# Mutating a minibinder against a peptidase C39-like protein

The target was a peptidase C39-like domain-containing protein from Bacillota.

Target sequence: MDISISRPELFNIIDEKTTNVFFGGNQDWYTEEWSRRAGCGPTCAANILAYLALTRPELKALYGFENMSLAAFAEHMEDVNKFVTPGNMGLNRTEMFTDGVADFTRSRGISLKPHVFGVTTNMAPNRAPAAALAEFVKAGLESDCPIGFLNLTKGRVKNLQSWHWITITAASIEEKSLIADASDEGLHRRFDLRLWYLSTRLPGGLVYFMHY

Starting binder sequence: MAAFFQFIGRMKKIKSKEELEKKLDEQLPFLKESKELKKLLIEIIEVLKKGDEKKVIELSKKFIEKEDKWFEEN

In silico complex, binder last:
């Protein structure tokens, strides 16, 4: 079965200078060098928050700009980066990611409920089966929520970056297959999420947000 | 790589070398099995404390390549 957020075109970001179109934000757009190097988390958060603002009238304050130009989105990324900062993360980064997002949404008068799937190493005892991961992804996308994805090691998935946040927008789910589509540094990426889950040697996690 | 820079940015706040080594073993238990990777990671954190960001970037790319290879082989 194929599942997607309802309006993936809202991830399109237009560079008015070149007319190039990007899919979600790119951490290279931050003005500070360290933010460009360390900014995958706040970039992922910026993607999620903009989508929720554009699709839910009551959440409009989460994106404070009138268009999806690169210039506007980069300012949005800077605003989010003040709360979801690169230097304040542990290995259980979903908690710090969700805390940073909560601080941002509170500053805009909004409260969101985080939904988190913590990923232990593939060697951990009592690890949730891959079907549980598929159910979590299905629930988030069916709720029209992009899903933040943190991996610390790419495992056997060659086309992922290790130690990186990306934003899942769609998935193809079968009994023994979970293929995800994501925004990664302003580009679309399709990857084998089930293979990642079965082969990752370090913790990670997935997260999406809903209105209470 | 960006989450790695977030991690070492937090680790640089640990002033005691003994405490840093304990924290790295806690956070990345596989380092107990690779003295080479642990030594390189400590070097990266020390270089970051000195503010040499270009060297940090260079060594971090090397670390992640070696880490990926280590997990392929082990």
């Amino acid at each position: 079965m194929d599942i997607s957020i309802s309006r993936p075109e809202l991830f399109n970001i237009i560079d008015e200078k070149t007319t190039n179109v990007f899919f979600g934000g790119n951490q290279d757009w931050y003005t500070e060098e360290w933010s460009r190097r360390a900014g995958c988390g706040p970039t992922c958060a910026a993607n999620i928050l903009a989508y929720l603002a554009l699709t839910r009238p009551e959440l409009k304050a989460l994106y404070g700009f009138e268009n999806m130009s690169l210039a506007a989105f980069a300012e949005h990324m800077e605003d989010v980066n003040k709360f979801v900062t690169p230097g304040n993360m542990g290995l259980n980064r979903t908690e710090m990611f969700t805390d940073g997002v909560a601080d941002f949404t509170r500053s805009r008068g909004i409260s969101l409920k985080p939904h988190v799937f913590g990923v232990t190493t593939n060697m951990a005892p009592n690890r949730a089966p891959a079907a549980a991961l598929a159910e979590f992804v299905k629930a988030g996308l069916e709720s029209d929520c992009p899903i933040g994805f943190l991996n610390l090691t790419k495992g056997r998935v060659k086309n992922l970056q290790s130690w990186h946040w990306i934003t899942i927008t769609a998935a193809s789910i079968e009994e023994k297959s979970l293929i995800a589509d994501a925004s990664d540094e302003g580009l679309h990426r399709r990857f084998d999420l089930r293979l990642w889950y079965l082969s990752t040697r370090l913790p990670g996690g997935l997260v999406y947000f809903m209105h209470y | 790589m960006a989450a790695f820079f977030q991690f070492i940015g937090r680790m640089k706040k640990i002033k005691s070398k003994e405490e840093l080594e304990k924290k790295l073993d806690e956070q990345l238990p596989f380092l107990k099995e690779s003295k080479e990777l642990k030594k390189l990671l400590i070097e990266i954190i020390e270089v970051l404390k000195k503010g040499d960001e270009k060297k940090v970037i260079e060594l971090s790319k090397k670390f992640i390549e070696k880490e990926d290879k280590w997990f392929e082989e082990n």

All structures and outcomes were computed rather than measured, with each effect judged by comparing predicted interfaces.

1. A3S, in the binder's first helix, was predicted to be tolerated, ranking about level with the starting design. Like alanine, serine lay against target W163 and shared a backbone hydrogen bond with it, so the added hydroxyl apparently offered little. The starting design remained the template, meaning the best design so far, from which each mutant was made and against which it was judged.

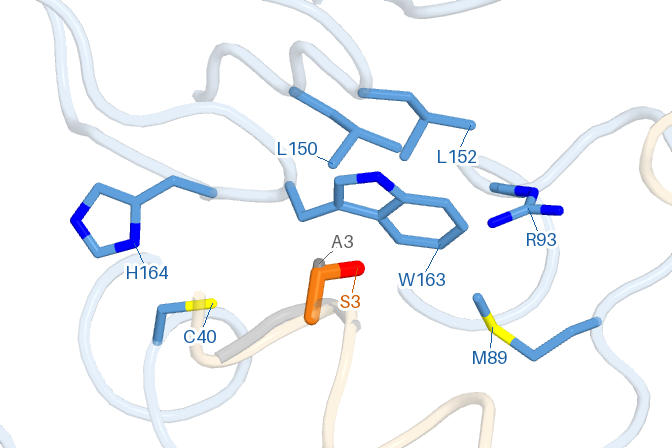
A3S near target C40, W163 and H164, with the old side chain gray, the new one orange and target residues blue. These views use one predicted model apiece and draw its polar contacts as dashes; the text follows the consensus of the predictions, so the two can differ.

2. F71R, in helix 5, was computed to be strongly unfavorable. The phenylalanine had rested against target R201 and L202, whereas the mutant could not be placed reliably on the target. Trading a nonpolar ring for a positive charge beside R201 probably cost packing and added repulsion.

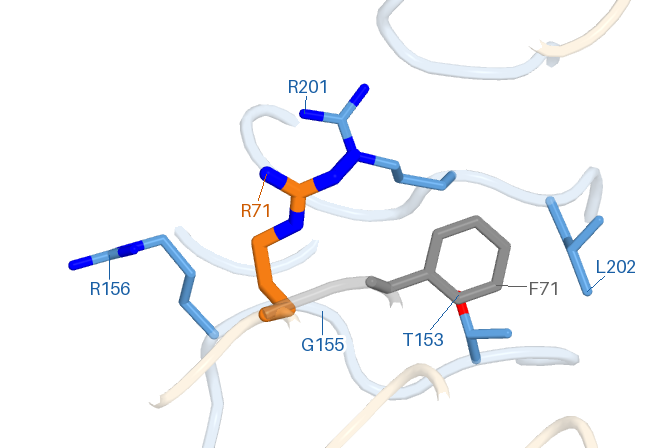
F71R beside target T153, R201 and L202.

3. F4N in helix 1 and I57L in helix 5 together ranked far worse. Binder F4 had contacted target W163, and binder I57 target R37, but the mutant had no dependable binding position. A small polar amide seems a poor partner for a tryptophan ring, although the leucine may also have contributed.

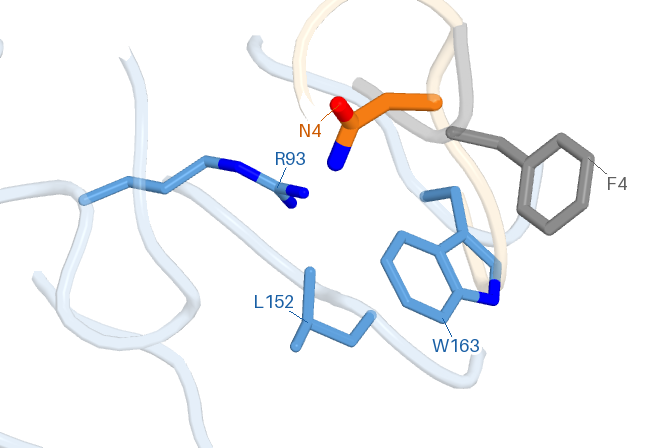
F4N laid onto the template's pose, with target R93, L152 and W163.

4. With M1K at the binder's N-terminus and F4Y, the modelled interaction got weaker. Position 1 kept its backbone hydrogen bond to target S162 but lost those to Q161 and W163. Tyrosine still met W163, while binder I64 no longer did. The new charge or the new hydroxyl may have disturbed the fit around this target strand.

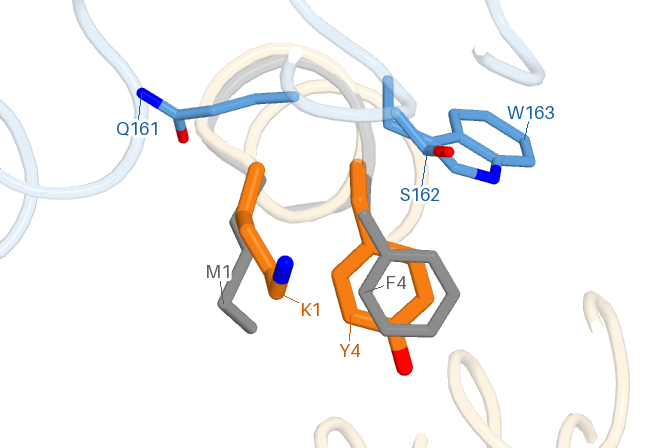
M1K and F4Y alongside target Q161, S162 and W163.

5. Q6G, in helix 1, was computed to be favorable. The glutamine had hydrogen-bonded to the backbone of target A38 and leaned on A38 and P86. Glycine only grazed these residues and the target's M89–L91 loop. Lost contacts do not explain a gain, but removing the side chain may have let the helix settle against that loop. This mutant became the template.

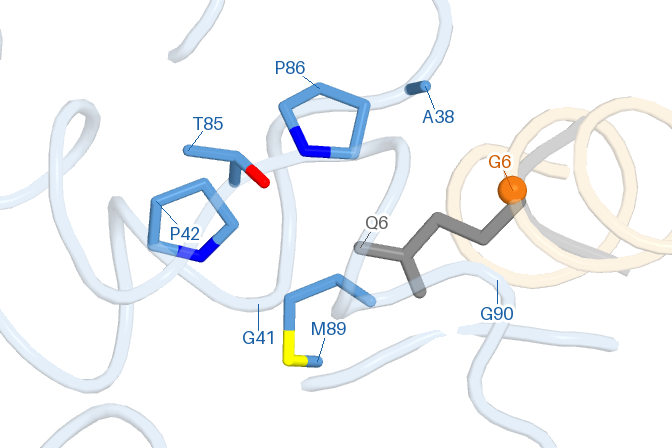
Q6G near target A38, P86, M89 and G90.

6. F4V was predicted to be severely damaging. With the ring that had met target W163 gone, no trustworthy arrangement of the complex emerged. This single mutation isolated the importance of binder position 4. Valine is nonpolar too, but it is shorter and branches at the beta carbon, which probably suited neither the contact nor the helix.

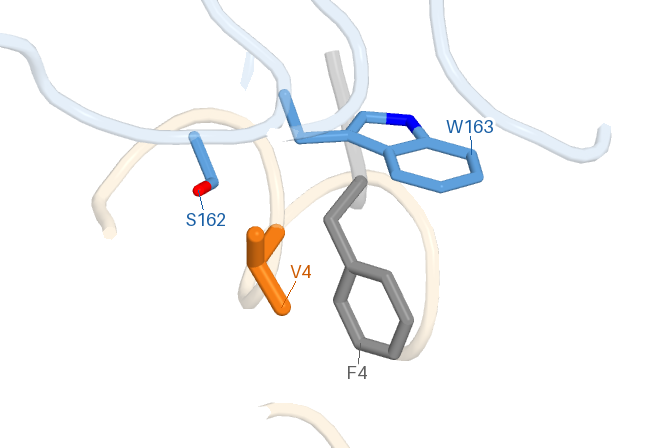
F4V next to target S162 and W163.

7. The mutant carrying F4I and I57E ranked far below the template. The original residues had touched target W163 and R37 respectively, and without them the binder's placement was uncertain. Glutamate could in principle pair with R37, but any such benefit was not apparent. Isoleucine, beta-branched like valine, may have posed the same problem at position 4.

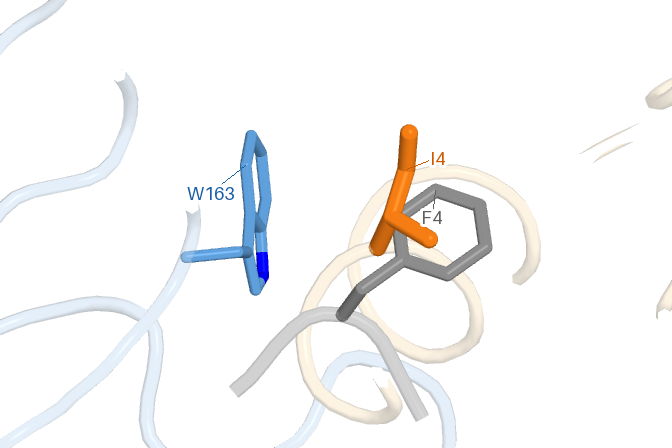
F4I with target W163.

8. L28T, in a binder loop, combined with F71V made the modelled interaction much weaker. Threonine retained the leucine's contacts with target W163 and L202. Valine still reached target R201, but lost L202 and a backbone hydrogen bond to R201, suggesting that it was too small for this patch. New contacts to R201, including a salt bridge from binder E33, did not compensate.

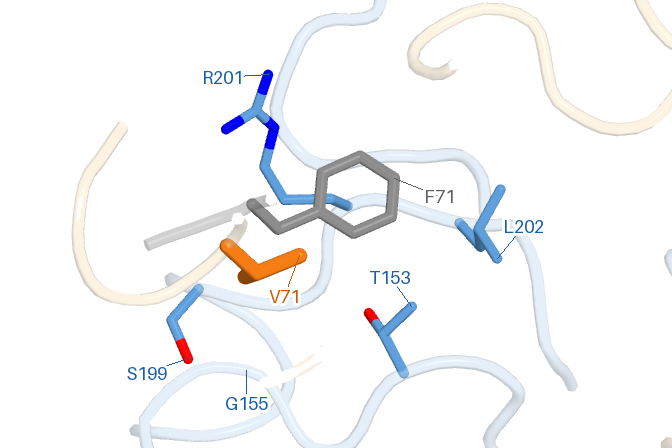
F71V near target T153, R201 and L202.

9. F4M and R10N, both in helix 1, were computed to be unfavorable together. Methionine preserved the contact with target W163, perhaps because it is long and flexible. In the template, binder R10 hydrogen-bonded to target N92 and touched M96, whereas asparagine bonded to the backbone of target G87. Either the missing ring or this change of partners could have caused the decline.

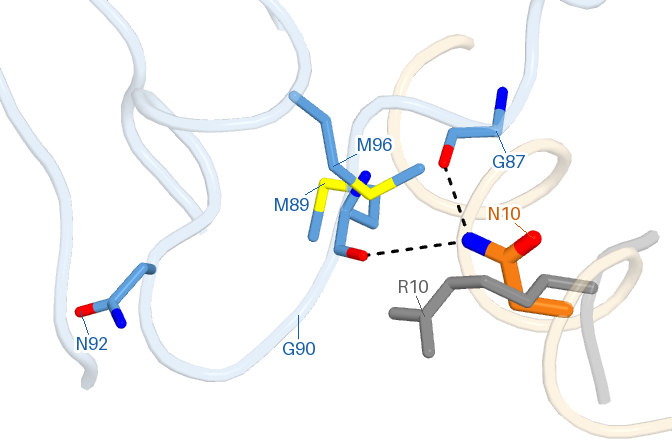
R10N with target G87, N92 and M96.

10. A2P in helix 1, paired with F71Y, ranked worse. Proline kept the alanine's contacts with target A38 and C40 and added target Q27 and H164, but the backbone hydrogen bond with W163 disappeared. Tyrosine added target T153 to the R201 and L202 contacts while losing the backbone bond to R201. Touching more residues was no guarantee of a better predicted fit.

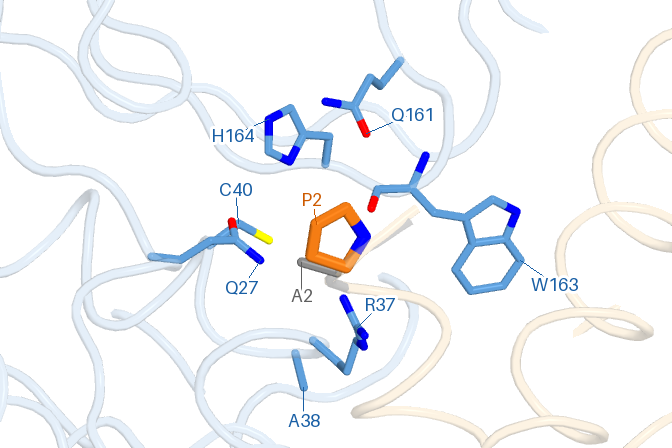
A2P among target Q27, A38, C40, W163 and H164.

11. A2G paired with R10E was predicted to be advantageous. Glycine gave up the alanine's packing and its backbone bond with target W163, only brushing nearby residues. Glutamate kept the hydrogen bond to target N92 and formed a salt bridge with target R93, while binder A3 and F7 gained contacts with N92. Replacing a like charge with an opposite one near R93 is a plausible explanation, although neither mutation was tested alone. Both joined Q6G in the template.

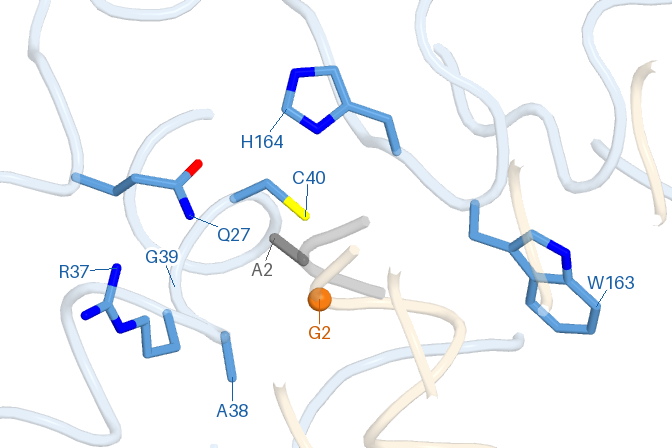
A2G among target A38, C40, W163 and H164.

12. When G6H was combined with D68W in helix 5, the modelled interaction weakened. Histidine reached the backbone of target P86 with a hydrogen bond, but the binder shifted and its F7 and E10 lost their bonds to target N92. Tryptophan stayed against target K154 and bonded to the G155 backbone, yet forfeited the aspartate's salt bridge to K154 and hydrogen bond to S162. Added bulk, lost charge or both may have been responsible.

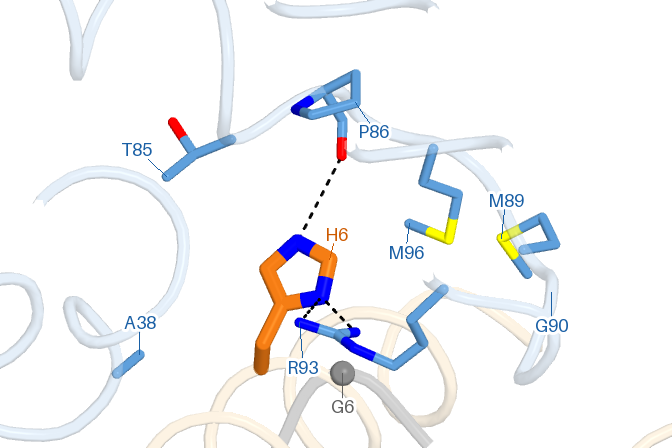
G6H near target A38, P86, M89 and G90.

13. I57V was computed to be unfavorable. Isoleucine had spanned W34 and R37 on a target helix, while valine, one carbon smaller, reached only R37. Binder A3, F7 and E10 also lost interactions with target N92, although the N-terminus gained backbone bonds. That one carbon may have helped to seat the whole binder.

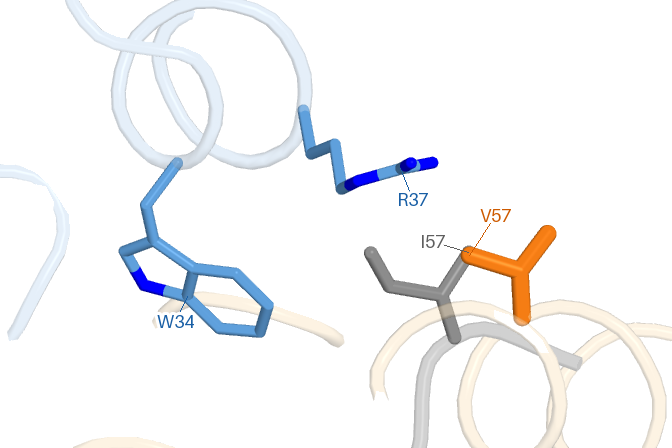
I57V beside target W34 and R37.

14. F5P and E10V, both in helix 1, were predicted to be highly damaging as a pair. The phenylalanine had covered target W34, R37, A38 and M89, of which proline kept only W34 and A38. Valine touched target G90 but could not replace the glutamate's bonds to N92 and R93. Proline, which lacks a backbone NH, may also have distorted the helix.

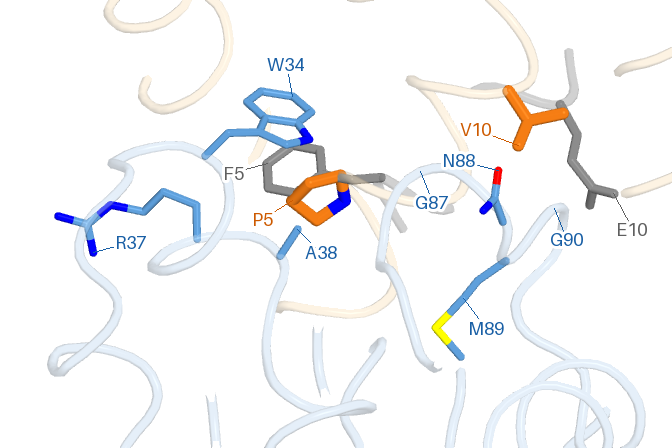
F5P and E10V with target W34, R37, A38, M89 and G90.

15. K12L in helix 1, together with D68S, ranked much worse. The lysine had only skimmed target M89, and leucine found no consistent partner. Serine remained against target K154 but lacked both the salt bridge to it and the hydrogen bond to S162. As in mutant 12, this suggested a role for the aspartate, though again a second mutation was present.

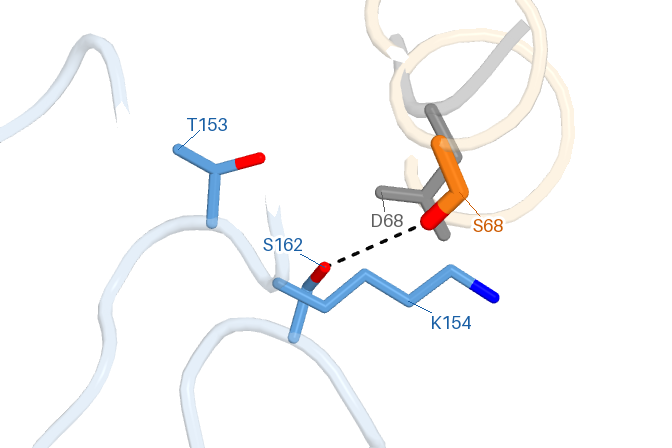
D68S beside target T153, K154 and S162.

16. F5I left the modelled interaction essentially unchanged, and the template kept its phenylalanine. Isoleucine met the same target residues, W34, R37, A38 and M89, and binder L48 regained a contact with W34. A sizeable nonpolar side chain therefore seemed sufficient here, with or without a ring.

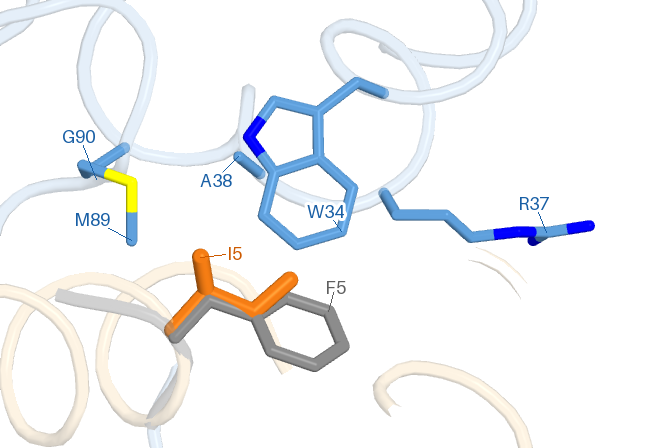
F5I with target W34, R37, A38 and M89.

17. F5N with L28Y was computed to be very unfavorable. Asparagine hydrogen-bonded to the backbone of target R37 but no longer reached M89, while tyrosine retained the leucine's contacts with target W163 and L202. Binder F7 and E10 lost their hold on target N92. A polar residue at position 5 or extra bulk at 28 could have unsettled the interface.

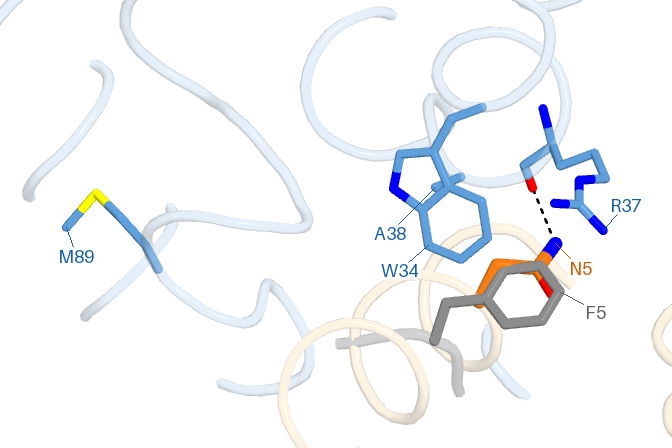
F5N with target W34, R37, A38 and M89.

The best design overall was mutant 11, carrying A2G, Q6G and R10E. It ranked far better than the starting design, and its interface was predicted with confidence.

Final binder sequence: MGAFFGFIGEMKKIKSKEELEKKLDEQLPFLKESKELKKLLIEIIEVLKKGDEKKVIELSKKFIEKEDKWFEEN

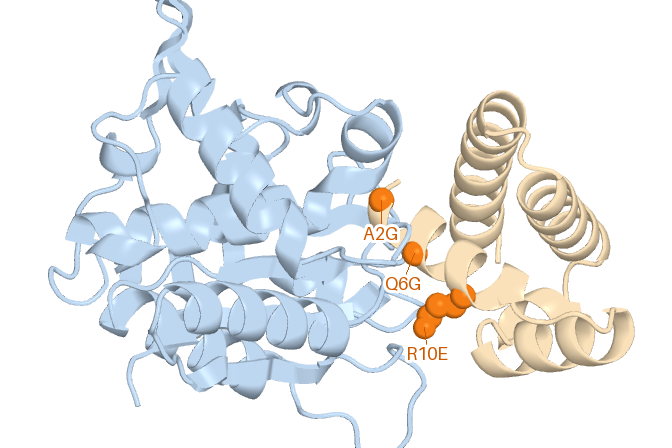
The whole final complex, with the target pale blue, the binder pale orange and side chains that differ from the start as orange spheres.

The predictions favored a binder that surrounded target W163, with backbone hydrogen bonds from M1 and A3, nonpolar contacts from F4, F7, L28 and I64, and a hydrogen bond from E67. Phenylalanine was preferred at position 4, where every replacement ranked lower, though only valine was tested alone. Against target W34 and R37, they favored a large hydrophobic residue at binder position 5, either phenylalanine or isoleucine, and isoleucine over valine at 57. Binder F71 suited the patch around target R201.

Along the target's M89–R93 loop, the predictions favored glycine at binder position 6, and glutamate at 10 in combination with glycine at 2. The acidic binder residues E10 and D68 complemented target R93 and K154. The clearest things to avoid were valine at 4 or 57 and arginine at 71. Paired mutations argued less firmly against proline in helix 1, a polar residue at 5, bulk at 6 and the loss of either salt bridge.